# Designing a minibinder against a chitin-binding protein

The target is a chitin-binding type-2 domain-containing protein from Sarcoptiformes: MARIYFTLTVVMVLTLVSTNMAQKSRVKRQSNAYRFASGVEFVVPEIRESFSCENRDYGYYADIDNNCQVFHVCVPPAQQFSFFCPNTTIFDQRLLVCQDESFATPCRDAERFYVINQNFGVTDPEKLITI

The starting design is a 94-residue minibinder: SEKIEKLRERFEKLKKRVEKGDPSMTAEKVQEELEEIVEDYIEEDGEDSETAKALIAVLKAWYEILKLNKNPKLLVENQLNDMEQFIDYLEDNQ

Modelled complex:
Amino acid sequence: MARIYFTLTVVMVLTLVSTNMAQKSRVKRQSNAYRFASGVEFVVPEIRESFSCENRDYGYYADIDNNCQVFHVCVPPAQQFSFFCPNTTIFDQRLLVCQDESFATPCRDAERFYVINQNFGVTDPEKLITI
Amino acid sequence: SEKIEKLRERFEKLKKRVEKGDPSMTAEKVQEELEEIVEDYIEEDGEDSETAKALIAVLKAWYEILKLNKNPKLLVENQLNDMEQFIDYLEDNQ
């Protein structure tokens, strides 16, 4: 009971935030891309700012141009939040986590698995993508 | 700021419980406590911080990831790392 109410409240808040801020915050929403605390340069010394959430569905996206050491969360219509994987881990697009590179899905294959993000919000287990 | 310091304090207490192997700190419990910490930060500020609200949206998406991933320890490690990056960012920009 409480989880259902909490989930519905979260969806309503996210919707209201998006609609209320669309006019004035367009540039500000996109400005969160590649915003990192100091120290990122010791993990990813030369960040290539090539990934954009424009026209992408909600979800997690490995940044292939940064060898999956960076990943992004896209919140439609164009909000982007960027994170880096610590130490020797890379973002495994199949599992949506940073994982030891030796066990992770190869970074060059990450784009094939972006479709995993279509599982967000899916409640029918027959419609879940399992790759 | 005092609000960011409180945010950091609550985060470090949570992180310490996880590191000590507290059996009550399941992936779901860690997610719940992280959301509470950020929600309280927003309410205390009284401000509609776009970054903080968007981070809550990201944290809530992690609950969905638990359904897809069968390694709860790895998920908790990722949740803590991302939250620490967020707090570090706030501290650098206060």

The target site combines largely hydrophobic strands, including Y60, V73, F81, F83 and V97, with loops bearing S38, Y58, L95 and F120. The binder faces it with helices 3 and 4. All structures and binding outcomes here are computed predictions, not experimental measurements. Each trial mutates the current lead, the best binder so far.

## Helix 3, the connecting loop and helix 4

Trial 1. What follows from Y to R at position 63, which lacks steady target contact, and L to N at position 68, which touches target N119?

Prediction: Affinity is expected to decrease. Neither new residue holds a contact, although binder F86 gains one with target F83. Losing the hydrophobic leucine may be the cost.

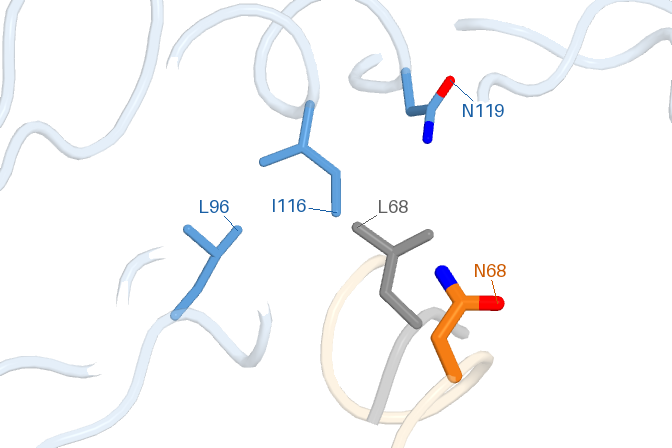
L to N at position 68, with the old side chain gray, the new one orange, and target L96, I116 and N119 blue. The close-ups each come from a single predicted structure, whose polar contacts are dashed; only those that persist from model to model count as bonds in the text.

Trial 2. Binder N69 and Q85 hydrogen-bond to the backbones of target L95 and F84, respectively. What about N to Y at position 69 with Q to Y at position 85?

Prediction: The modelled interaction gets far weaker. No reliable pose emerges, perhaps because bulky rings cannot replace the amides' bonds.

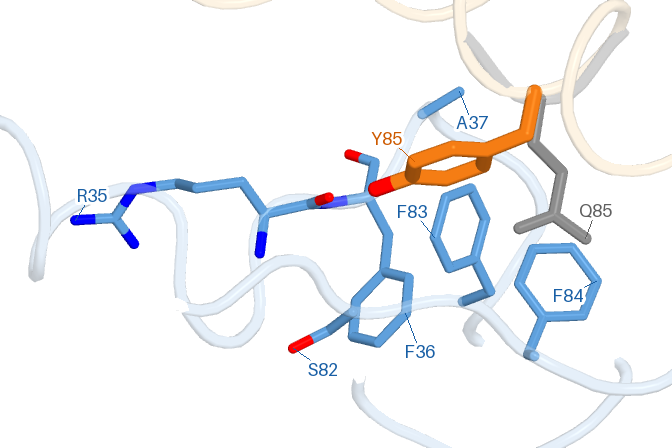
Q to Y at position 85, overlaid on the earlier pose near target F83 and F84.

Trial 3. Binder A57 makes a backbone hydrogen bond to target Y58, while binder K60 has no steady partner. How do A to Y at position 57 and K to Y at position 60 fare?

Prediction: Predicted affinity is about the same, so the lead stays. The tyrosine at 57 keeps the bond and rests against target Y58; the other finds no lasting contact.

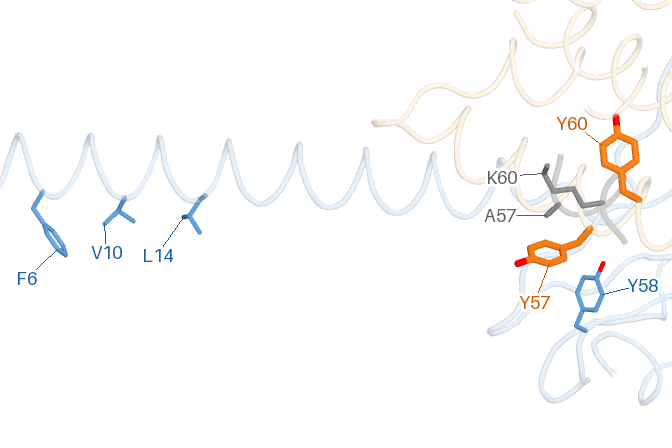
A to Y at position 57 and K to Y at position 60, with target Y58.

Trial 4. What does N to M at position 69 do, where asparagine bonds to the backbone of target L95?

Prediction: This variant is predicted to bind worse. Methionine touches target V97, which apparently does not repay the lost hydrogen bond. Binder V58 also loses target F83.

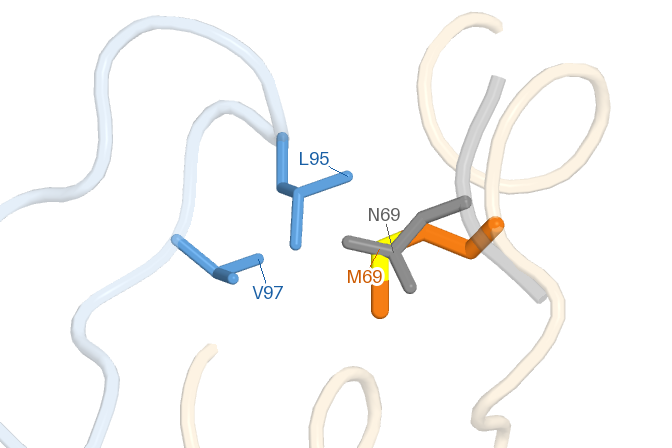
N to M at position 69, with target L95 and V97.

## Helix 4 along the target strands

Trial 5. Binder L75 grazes target V97, and binder N81 meets target P86. What comes of L to Y at position 75 with N to H at position 81?

Prediction: Computed binding hardly changes, and neither mutation is kept. In a shifted pose, tyrosine meets target V97 and histidine meets target C85 and P86, while binder V58 loses target F83.

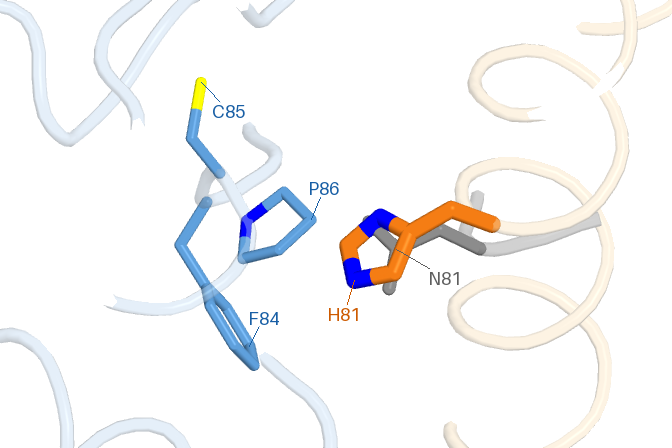
N to H at position 81, with target F84, C85 and P86.

Trial 6. What about L to F at position 75 alone, at the edge of target V97?

Prediction: The calculation has no clear preference, leaving the lead unchanged. The pose shifts and phenylalanine has no steady contact, suggesting a peripheral position.

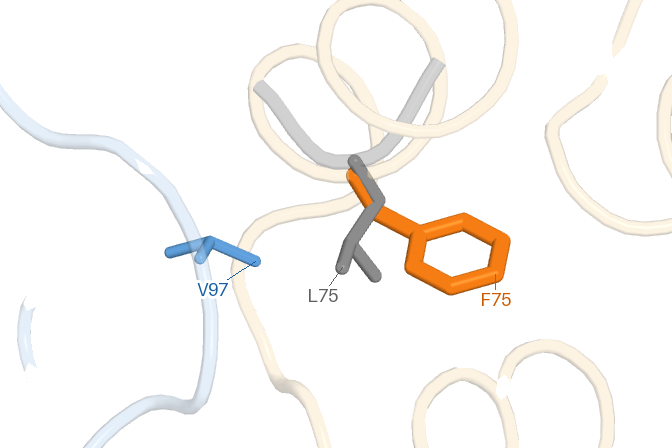
L to F at position 75, with target V97.

Trial 7. Binder D82 lies against target F83. How does D to N at position 82 fare?

Prediction: Predicted affinity increases, and this becomes the current lead. The pose shifts, and asparagine still meets target F83, though binder V58 no longer does. A neutral amide is probably easier to bury beside an aromatic ring than a charged carboxylate.

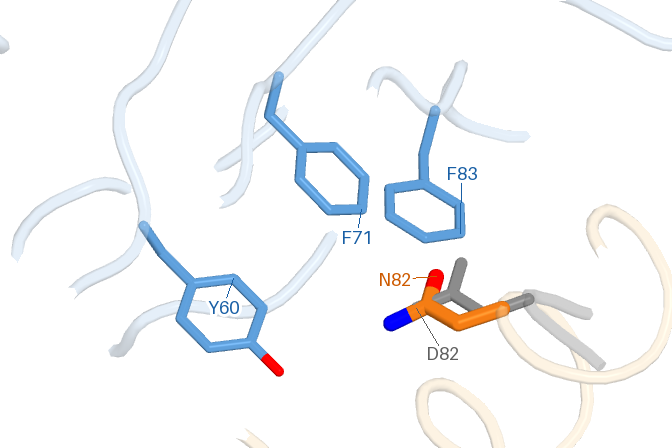
D to N at position 82, with target Y60, F71 and F83.

Trial 8. Binder N78 nestles against target V97 and C98, bonding to the latter's backbone; binder Q79 has no steady contact. What follows from N to Q at position 78 and Q to R at position 79?

Prediction: The calculation disfavors the pair. Glutamine keeps the bond but loses the packing, perhaps because it is too long. Arginine finds no regular partner.

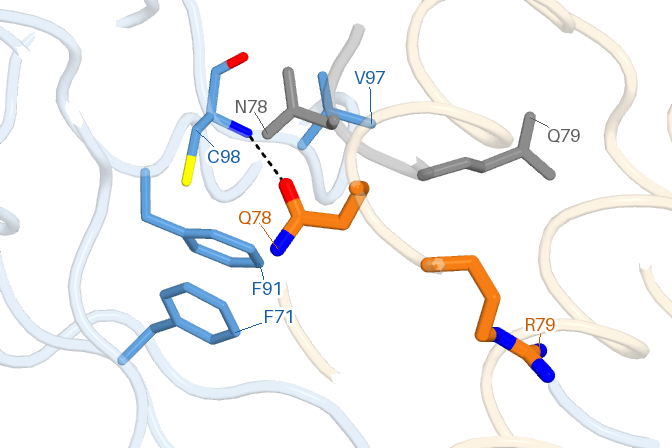
N to Q at position 78 and Q to R at position 79, with target V97 and C98.

Trial 9. Binder N81 now only brushes target P86. What does N to L at position 81 do?

Prediction: The modelled interaction gets weaker. Leucine contacts target P86 and C98, so the contacts do not explain the decline.

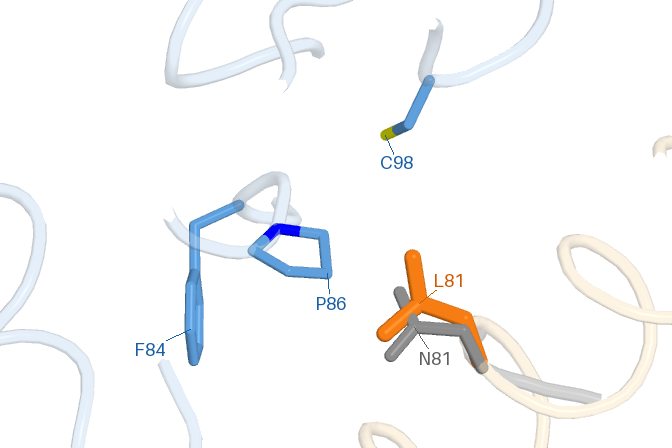
N to L at position 81, with target F84, P86 and C98.

## The helix ends and target loops

Trial 10. Binder I65 touches target L96, N119 and F120, and binder D92 hydrogen-bonds to target S38. What about I to A at position 65 with D to E at position 92?

Prediction: The design is predicted to bind better, and both mutations carry forward. Alanine retains only target L96; glutamate keeps the bonds and adds packing against target A37 and S38. As the pose shifts, binder V58, K60 and L68 gain target F83, Y58 and L96, respectively, while some other contacts lapse. A smaller residue may let helix 3 resettle, or glutamate may reach better; their effects cannot be separated.

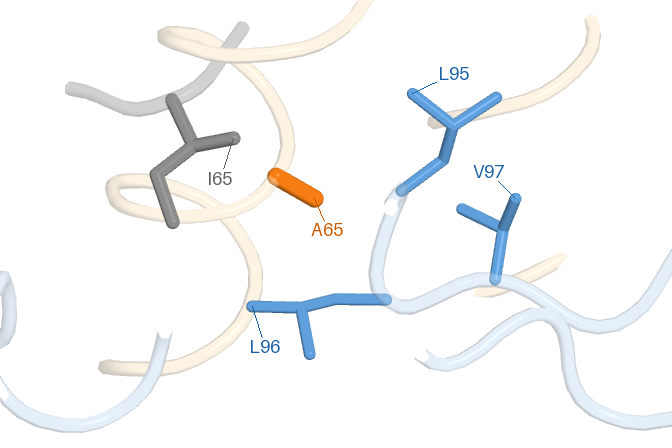
I to A at position 65, with the old binder overlaid on the new pose near target L95, L96 and V97.

Trial 11. Binder L68 now sits among target L95, L96 and I116, and binder N81 touches target P86. How do L to M at position 68 and N to V at position 81 fare?

Prediction: Predicted affinity decreases. Valine retains target P86, but methionine leaves the hydrophobic cluster for target N119, a possible source of the loss.

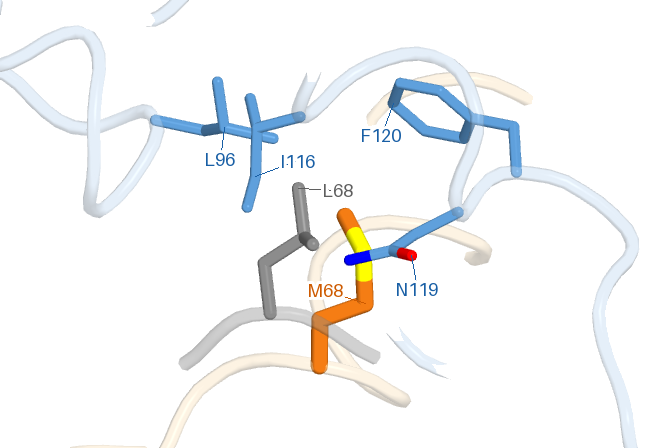
L to M at position 68, with the old binder overlaid on the new pose near target L96, I116 and N119.

Trial 12. Binder E64 touches target F120 and bonds to the target backbone at G121, as binder N69 does at L95. What comes of E to V at position 64 with N to M at position 69?

Prediction: Computed affinity stays about level, and the lead stands. Both bonds disappear, but valine meets target L96, N119 and F120, and methionine meets target L95 and V97. This packing, plus a new salt bridge from binder E50 to target R35, may compensate.

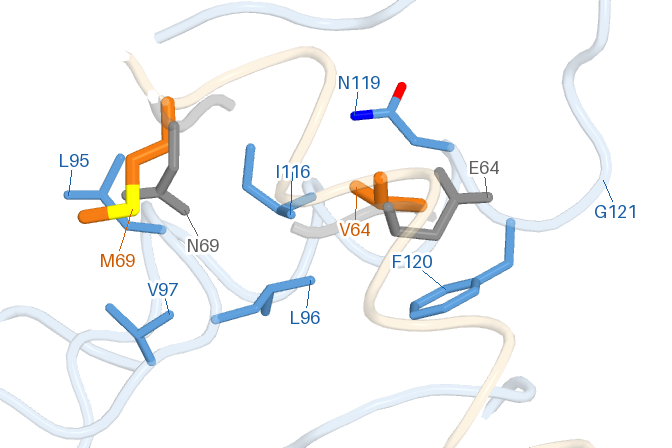
E to V at position 64 and N to M at position 69, with target L95, V97, F120 and G121.

Trial 13. Binder L75 and D88 skim target V97 and A37, respectively. What about L to F at position 75 with D to G at position 88?

Prediction: The pair is predicted to bind worse. Both contacts stay marginal and the pose shifts. Since phenylalanine alone changed little earlier, glycine's tendency to destabilize helices is a plausible cause.

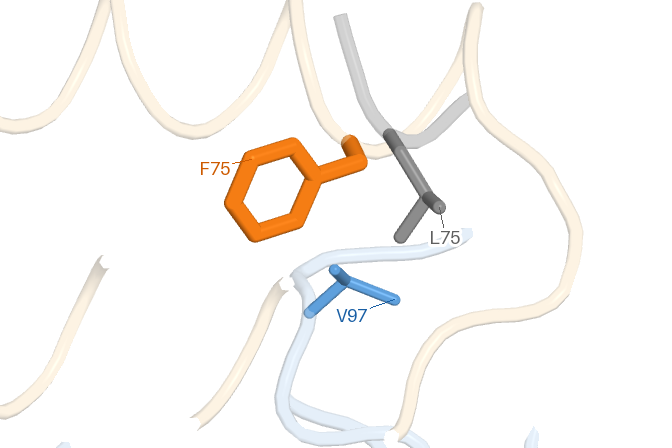
L to F at position 75, beside target V97.

## The aromatic strand face and its borders

Trial 14. Binder A54 touches target F81, while binder N82 just reaches target Y60, F71 and F83. What follows from A to M at position 54 and N to Q at position 82?

Prediction: The modelled interaction gets stronger, making this the current lead. Methionine spans target V73, V75, Q79, Q80 and F81. Glutamine settles against target Y60, F71 and F83 and hydrogen-bonds to that tyrosine. Extra reach may help at either position or both.

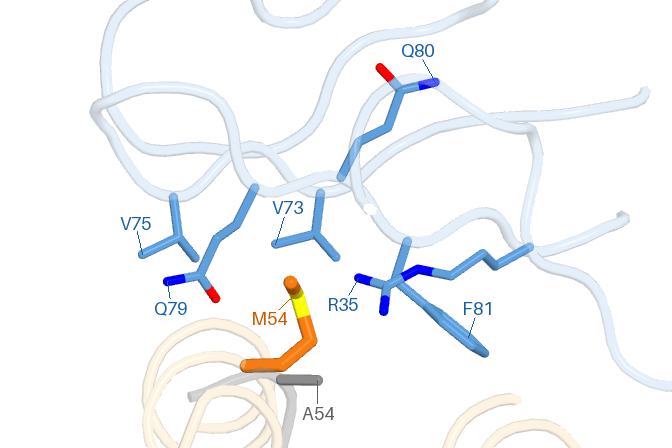
A to M at position 54, with target V73, V75, Q79, Q80 and F81.

Trial 15. Binder V58 rests against target F83. What does V to I at position 58 do?

Prediction: Modelled binding is essentially unchanged, so valine stays. Isoleucine makes the same contact, and its extra carbon seems to add little.

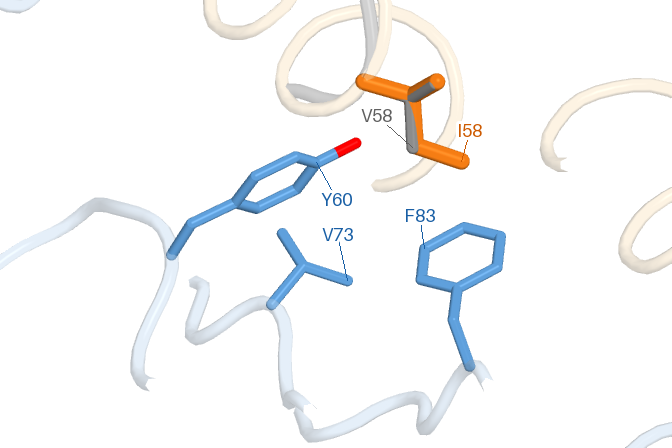
V to I at position 58, with target Y60, V73 and F83.

Trial 16. Binder L68 contacts target L95, L96 and I116; binder Q85 lies along target F83 and F84, bonding to the latter's backbone. How do L to Q at position 68 and Q to R at position 85 fare?

Prediction: Predicted affinity decreases sharply, and the binder cannot be placed with confidence. Lost hydrophobic packing, a disrupted backbone bond, or both could be responsible.

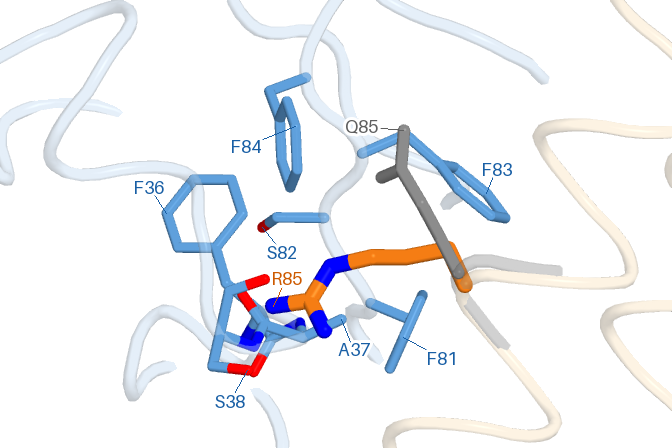
Q to R at position 85, overlaid on the earlier pose near target F83 and F84.

## The whole interface

The best design comes from trial 14 and is predicted to bind far better than the start: SEKIEKLRERFEKLKKRVEKGDPSMTAEKVQEELEEIVEDYIEEDGEDSETAKMLIAVLKAWYEALKLNKNPKLLVENQLNQMEQFIDYLEENQ

Its net mutations are A to M at position 54, I to A at 65, D to Q at 82 and D to E at 92.

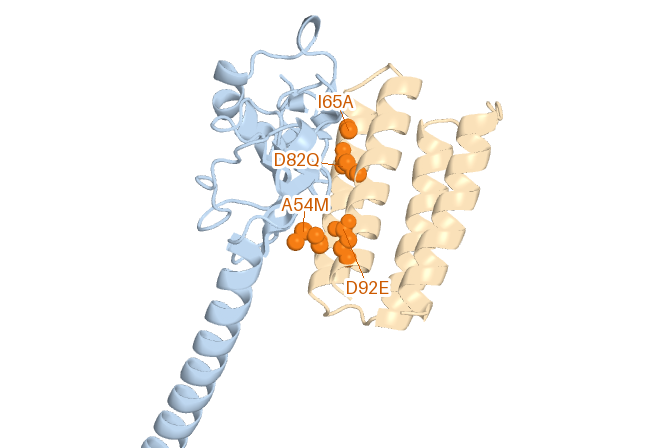
The final complex, with the target pale blue, the binder pale orange and the mutated side chains as orange spheres.

The predictions favor hydrophobic packing combined with hydrogen bonds to the target backbone. Binder M54 and V58 cover the strands, and binder L68 meets target L95, L96 and I116. The amides of binder N69, N78 and Q85 bond to target L95, C98 and F84, respectively.

The clearest single preference is a neutral amide over aspartate at binder position 82. Glutamine there is favored together with a long hydrophobic residue at 54, as is a small residue at 65 together with glutamate at 92.

The calculations argue against leucine at binder position 81 and against removing the bond at 69 without compensation. Paired mutations also suggest avoiding replacements for binder L68 or Q85, a longer side chain at 78, and glycine at 88. Extra bulk at 57, 58 or 75 brings no predicted gain.